The target is the DUF192 domain-containing protein from Paracoccus, and the binder is a 64-residue minibinder.

Target sequence: MRGRIILGAWAVLAALVPPGARALDMACDPATAQIVTPEGKVINLAVEIADDFDERAHGLMGRKSLAPMSGMLFVYETPRPASFWMKNTLISLDMLFFDAAGVLRSVHPQARPLDLTPIAGAEPGDPHPERLLVLEIAGGEAARLGIGPGARLAHPAVPQDGAALPCR

Starting binder sequence: MDKFEEMAEKYEKLLDELVEAKREGKFDDELYNAYRDVADELLEYDGERFAESLRNEEYHLREA

Predicted starting complex, target first:
Amino acid sequence: MRGRIILGAWAVLAALVPPGARALDMACDPATAQIVTPEGKVINLAVEIADDFDERAHGLMGRKSLAPMSGMLFVYETPRPASFWMKNTLISLDMLFFDAAGVLRSVHPQARPLDLTPIAGAEPGDPHPERLLVLEIAGGEAARLGIGPGARLAHPAVPQDGAALPCR
Amino acid sequence: MDKFEEMAEKYEKLLDELVEAKREGKFDDELYNAYRDVADELLEYDGERFAESLRNEEYHLREA
Repeated sequence: MRGRIILGAWAVLAALVPPGARALDMACDPATAQIVTPEGKVINLAVEIADDFDERAHGLMGRKSLAPMSGMLFVYETPRPASFWMKNTLISLDMLFFDAAGVLRSVHPQARPLDLTPIAGAEPGDPHPERLLVLEIAGGEAARLGIGPGARLAHPAVPQDGAALPCR
Repeated sequence: MDKFEEMAEKYEKLLDELVEAKREGKFDDELYNAYRDVADELLEYDGERFAESLRNEEYHLREA
């Protein structure tokens, strides 16, 4: 009878490690943006950070490629309405607009290279149009990875006191 | 001036015109198409040199 009871105890050991605990530890690396979907899927992206005026101004302009699972995280000092374009940008991008809690509010998929049409981070009439972070990834990656509105970003650039997904 | 430099100068002029039109609240589909056509020509002619020139920037804004 010990072997069968031990198998039951072994199943309890498997429940001791919740999936999200390990993911949160990884998310405190500035070079990693961790996205957790509402369904609980964890996605780790290698990111470059654009967190000053010159870096944000240049962004991904002139890049000929962007690897899968890679991106650029734009970080602002204060939340603001976001408006982006594809000026001098040679590759298709998905644009992911996060609020100050690190919650994904909108995705603009497959932005066209060189398109000067403004891409707003919020729909007209949105009562909370402010965005603090914008993540740009290769066009089509958001859909391939299952990243959509309601996903949560764990990253040290998200203010931790109000973060929907703290990265401590 | 070589052929790349001529096309790149045309690209910059069309881009400047489009940016000015945007500031004035105007959009010109024919101007945009001409701009896209020159960019496509640059990519086909010497895409590496074109990409490098775009990374070398005096006046680039990611935000519209």

All structures and outcomes here are computed by a structure prediction model; no assay has measured any of them.

### Step 1: A64L

A64 is the binder's last residue, in the loop after helix 3, where its small side chain packs on the target's P118. The mutation keeps the position nonpolar but makes it bulkier. Predicted affinity stays about the same, so the working design is still the starting one. In the model L64 makes no steady contact with the target. The extra bulk probably finds no surface to settle on, and losing the small alanine contact seems to cost little.

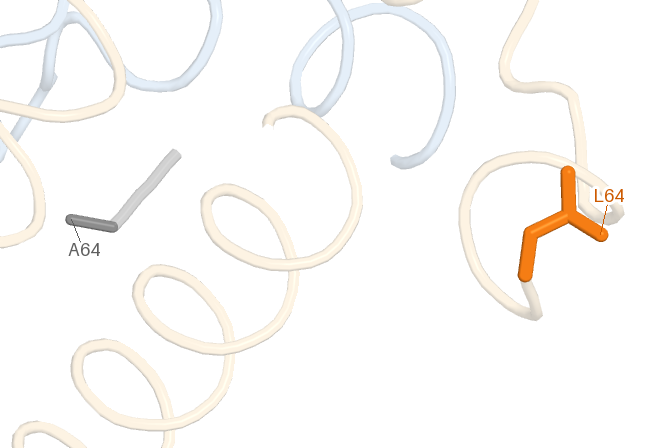
A64L, with the old side chain in gray and the new one in orange, the old binder laid onto the new pose; no target residue (these would be blue) is close enough to be drawn. Throughout, dashed lines are the polar contacts of just the one model drawn; a bond that most other predictions lack is treated as absent in the text.

### Step 2: Y35F

Y35 sits on helix 2 and packs on the target's L114. Phenylalanine keeps the aromatic ring and drops the hydroxyl. Computed binding is essentially unchanged, and the working design stays as it is. F35 still packs on L114, while nearby K22 and R36 of the binder pick up packing on P118 and P113, and Y32 gains a side-chain H-bond to the backbone of P113. The likely reading is that the ring matters more than the hydroxyl in this version of the binder.

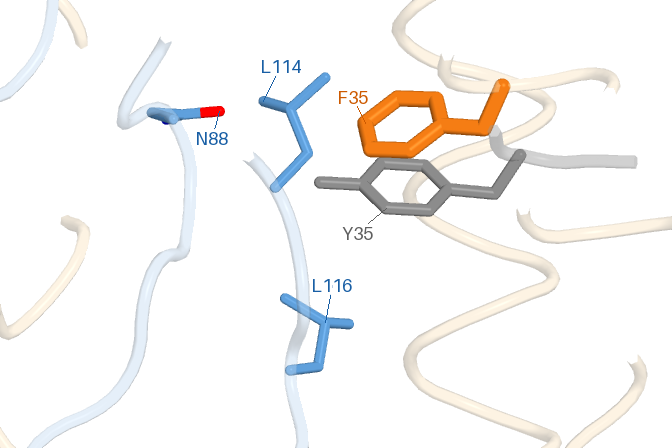
Y35F beside the target's N88, L114 and L116.

### Step 3: L43W

L43, also on helix 2, packs on the target's L90, one greasy side chain against another. Tryptophan is still largely nonpolar but far bigger. This variant comes out behind in the prediction and is not carried forward. Its modelled pose is too uncertain to say what W43 touches. A plausible cause is size: a spot that suits leucine may not have room for a double ring.

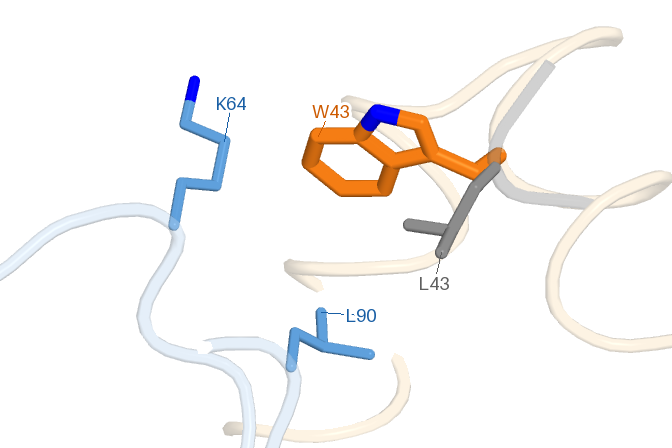
L43W beside the target's K64 and L90.

### Step 4: A51V

A51 is on helix 3, packed against the target's K64. Valine adds only a little bulk, branched close to the backbone. Even so, the mutation is predicted to weaken binding, and the working design keeps its alanine. The model gives no contacts for V51 that can be trusted. Perhaps the helix lies close enough to the target here that even a small increase in size is unwelcome.

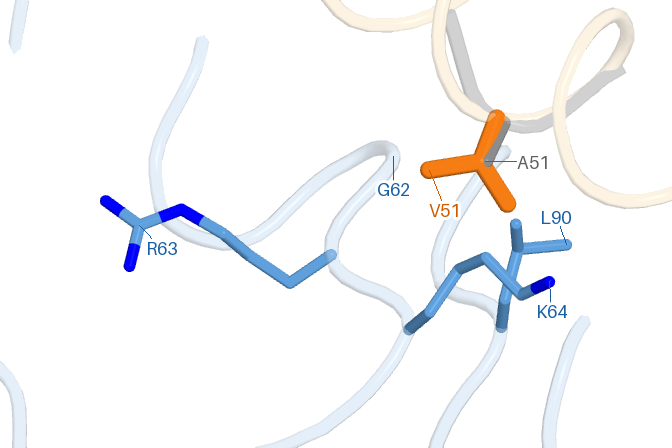
A51V, laid onto the earlier design's pose, beside the target's G62, R63, K64 and L90.

### Step 5: L54F

L54 lies one helical turn after A51 and packs on three target residues: G62, N88 and L90. Phenylalanine swaps its branched chain for a flat ring. Predicted affinity decreases, so L54 stays. With no dependable pose for F54, the reason has to be inferred: the ring is nonpolar too, so shape and size are likelier culprits than polarity.

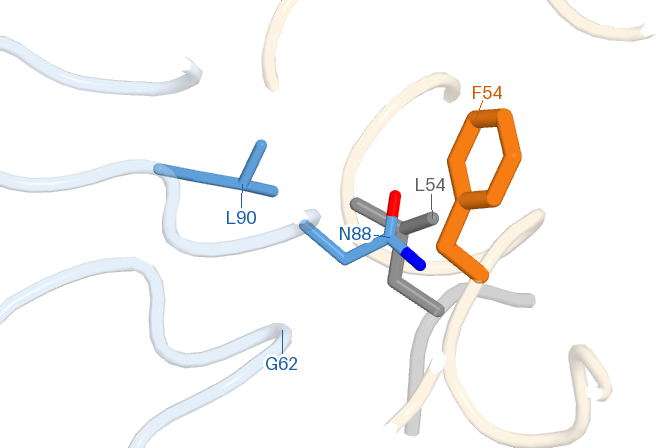
L54F beside the target's G62, N88 and L90.

### Step 6: L54M

The same leucine, with the same contacts to G62, N88 and L90, now becomes methionine, which is also nonpolar but longer, unbranched and more flexible. Computed binding goes down again, and the working design does not change. Here too the predicted placement is unreliable. Since methionine is about as greasy as leucine, the site may depend on leucine's particular shape as well as on its being nonpolar.

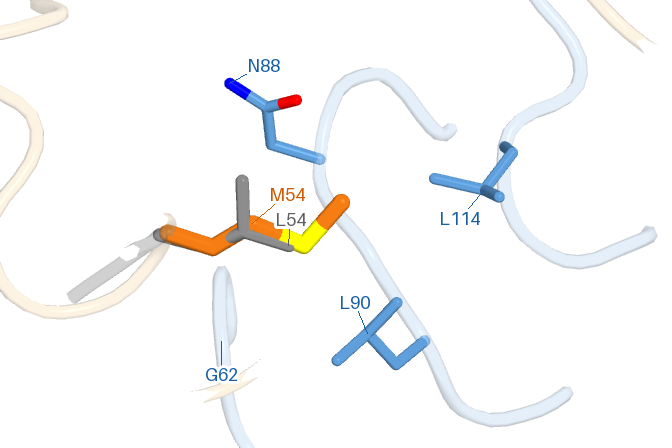
L54M beside the target's G62, N88, L90 and L114.

### Step 7: Y11I

Y11, on helix 1, uses its side chain to H-bond with the target's N88. Isoleucine is nonpolar and cannot form a side-chain H-bond. The variant falls behind the working design in the prediction and is dropped. What I11 does at the interface can't be read from so uncertain a model, but the loss of a polar partner for N88 is a reasonable explanation.

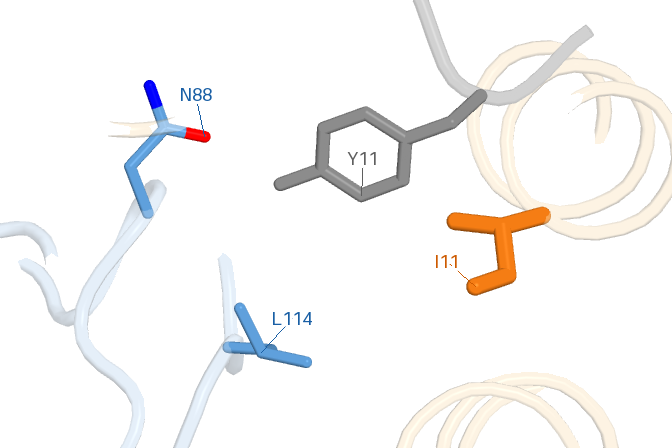
Y11I beside the target's N88 and L114.

### Step 8: L54R

Position 54 again, this time with a long, positively charged arginine in place of the leucine that packs on G62, N88 and L90. The mutation is predicted to weaken binding, and L54 is kept. The pose is not trustworthy enough to locate R54. Charge is probably part of the problem, as arginine is a poor replacement for a nonpolar side chain resting against L90.

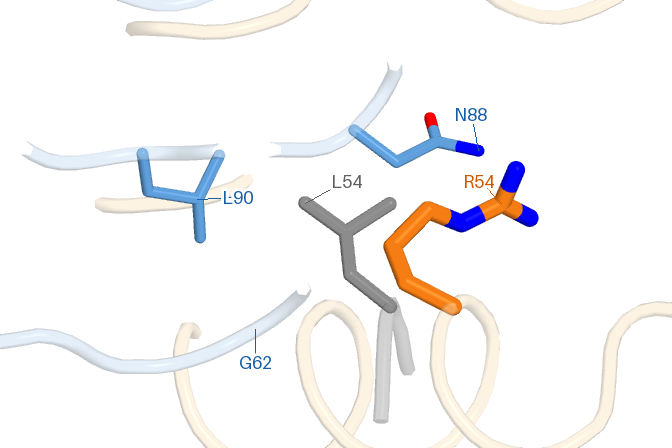
L54R beside the target's G62, N88 and L90.

### Step 9: E57A

E57 sits in the loop after helix 3 and makes only light contact with the target's H58. Alanine removes both the negative charge and most of the side chain. Computed binding goes up, and E57A becomes part of the working design. A57 itself has no steady contact with the target; the one gain is elsewhere, where the binder's Y35 now also packs on L116. These contacts don't really explain the improvement, though they do suggest that the glutamate was contributing little.

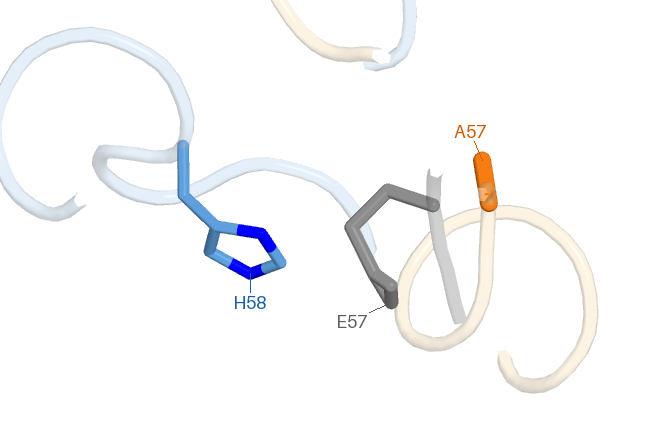
E57A beside the target's H58.

### Step 10: L43A/E63R

Two mutations arrive together. L43 packs on the target's L90, as before. E63, next to last in the chain, H-bonds to Y76, packs on Y76 and F84, and in the current working design forms a salt bridge with R80. L43A trims the first side chain; E63R reverses the charge of the second. Predicted affinity falls by a large margin, and neither is kept. No reliable contacts are available for the pair. Placing an arginine near R80 would replace attraction with repulsion, but the shortened L43 may be just as much to blame.

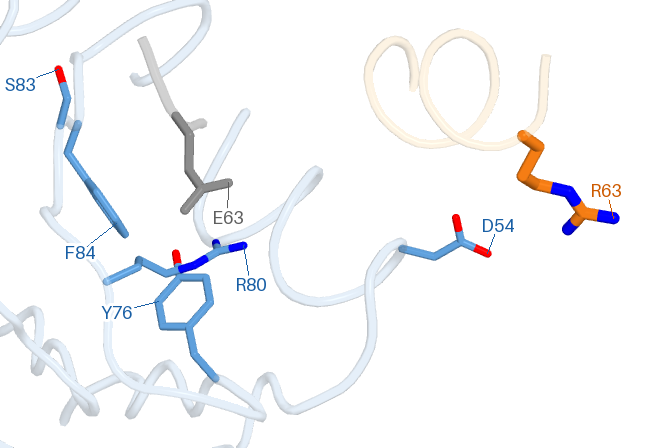
E63R, laid onto the earlier design's pose, beside the target's D54, Y76, R80, S83 and F84.

### Step 11: R36L/A51V

R36 on helix 2 has mixed surroundings: its side chain H-bonds to the backbone of the target's P113, yet it sits near R112, which carries the same charge. R36L removes both the H-bond and the repulsion. A51V, seen before on its own, returns at the K64 contact. The pair comes out far behind in the prediction, and the working design stands. Neither new side chain has a dependable position. A51V alone was already unfavorable, though less severely, so losing the arginine's H-bond may add to the damage; this pair can't prove it.

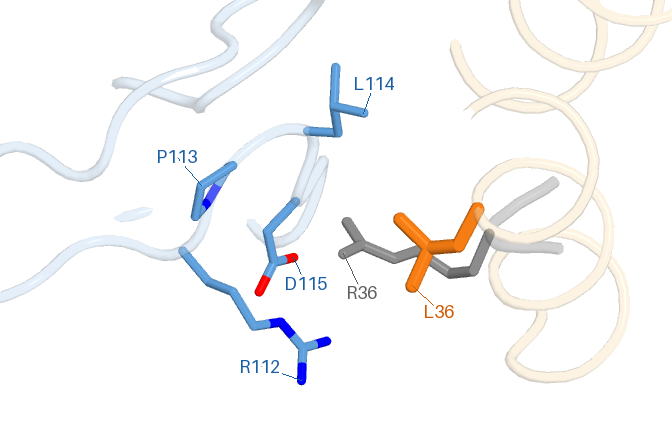
R36L beside the target's R112, P113, L114 and D115.

### Step 12: Y32N/A51M

Y32, on helix 2, only grazes the target's L114, D115 and L116, while A51 packs on K64. Asparagine is smaller and lacks the ring; methionine is much longer than alanine. Together they are predicted to weaken binding severely, and both are discarded. The model offers no firm pose. Because Y32 has so little contact to lose, the extra length at 51 is the more natural suspect, but the two effects are not separated.

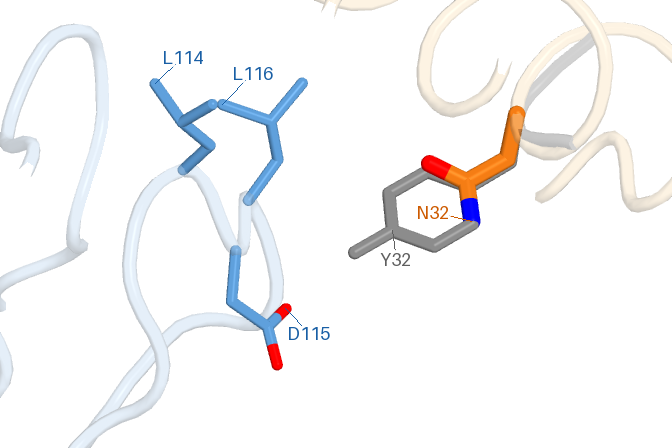
Y32N, laid onto the earlier design's pose, beside the target's L114, D115 and L116.

### Step 13: Y35K/H60L

In the working design Y35 packs on the target's L114 and L116, and its side chain H-bonds to the backbone of L114. H60, in the C-terminal loop, packs on A57 and M61. The first mutation exchanges an aromatic ring for a charged lysine, the second a histidine for a nonpolar leucine. Computed binding drops sharply, and the working design is unchanged. Contacts for K35 and L60 can't be assigned with confidence. A charged chain facing two leucines is a likely liability, though H60L could share the blame.

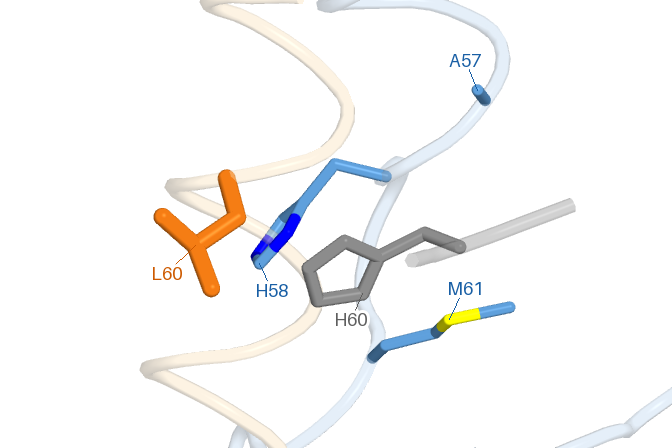
H60L, laid onto the earlier design's pose, beside the target's A57, H58 and M61.

### Step 14: Y59K/A64V

Y59, in the C-terminal loop, lightly touches the target's K87. A64 packs on W85 and P118 and pairs backbone to backbone with S83. Y59K puts in a positive charge; A64V adds modest nonpolar bulk. The double mutant comes out ahead in the prediction and becomes the working design. K59 has no steady contact, whereas V64 keeps the backbone H-bond and packs on S83, F84, W85 and P118. The broader nonpolar contact at 64 may well help, but Y59K was never tested apart from it.

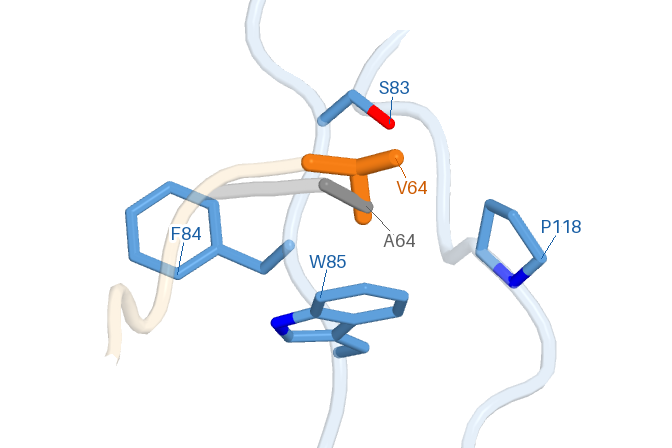
A64V beside the target's S83, F84, W85 and P118.

### Step 15: L61S

L61 is in the same loop. Its side chain packs on the target's F53 and A57, and its backbone H-bonds to W85. Serine is small and polar, so the mutation gives up much of a nonpolar side chain. It is predicted to strengthen binding by a large margin, and it joins the working design. S61 keeps the backbone H-bond and the A57 contact but loses F53. Nearby, R62 gains an H-bond to T89, and E63 gains a salt bridge with R56 while no longer packing on F84. Possibly the smaller residue lets its charged neighbors settle better.

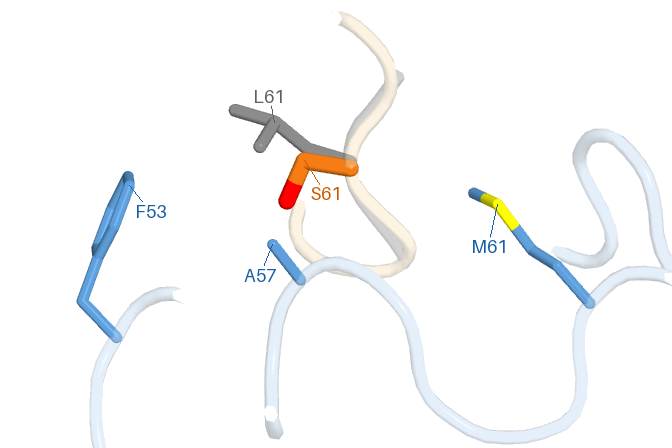
L61S beside the target's F53, A57 and M61.

### Step 16: Y35F/R62E

Y35 has the contacts described in step 13. R62 is far busier: its backbone H-bonds to the backbones of A57 and W85, and its side chain forms a salt bridge with E136, H-bonds to T89 and the backbone of W85, and packs on A57, M61 and F84. R62E reverses the charge, and Y35F removes a hydroxyl. Predicted affinity drops drastically, so the pair is rejected. F35 still packs on L114, but E62 only brushes F53, and S61 loses both its A57 contact and its backbone H-bond to W85. A glutamate cannot form a salt bridge with E136, which fits the result, although Y35F is not cleared in this background.

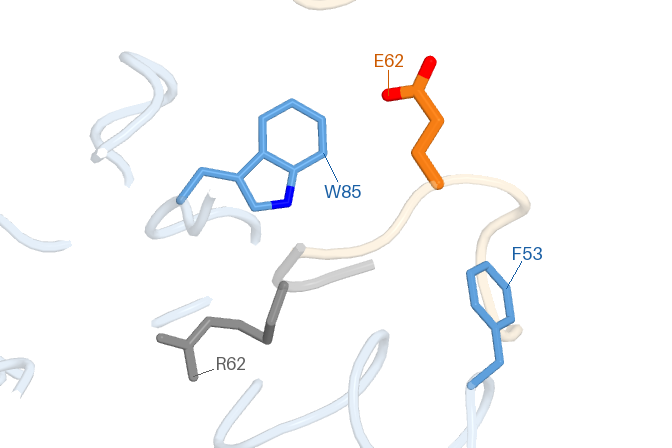
R62E, with the old binder laid onto the new pose, beside the target's F53 and W85.

### The final design

The best design overall is the one reached with L61S, carrying E57A, Y59K, L61S and A64V. Its computed binding is far better than the starting binder's.

Final binder sequence: MDKFEEMAEKYEKLLDELVEAKREGKFDDELYNAYRDVADELLEYDGERFAESLRNAEKHSREV

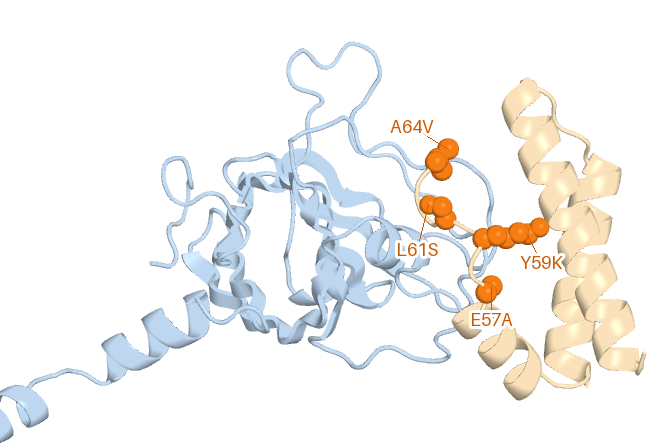
The whole final complex, with the target in pale blue, the binder in pale orange and the side chains that differ from the start shown as orange spheres.

### What this target wants from a binder

The predictions favor a C-terminal loop that is held by its backbone and carries the right charges. Position 62 wants a positive side chain, to meet E136, and position 63 a negative one, to meet R56 and H-bond to Y76. Reversing either charge coincides with a large predicted loss, though always alongside a second mutation. Position 61 does better with a small serine than with leucine, and 64 accepts nonpolar residues, with valine looking best, albeit only in company with Y59K.

On the helices, the nonpolar patch around the target's L90 favors leucine at 43 and 54. At 54, phenylalanine, methionine and arginine all do worse; at 43, tryptophan does too, and alanine fails as part of a pair. Position 51 should stay small, since valine is unfavorable even alone. Position 11 favors a tyrosine that can H-bond to N88, and 35 an aromatic ring against L114, with lysine a doubtful choice. R36 appears worth keeping for its H-bond to the backbone of P113, despite R112 nearby.

What to avoid, then, is added bulk at 51, charge at 54, and reversed charge at 62 or 63. Contact counts alone are a poor guide: E57A and L61S both improve the prediction without adding any contact at the mutated residue itself.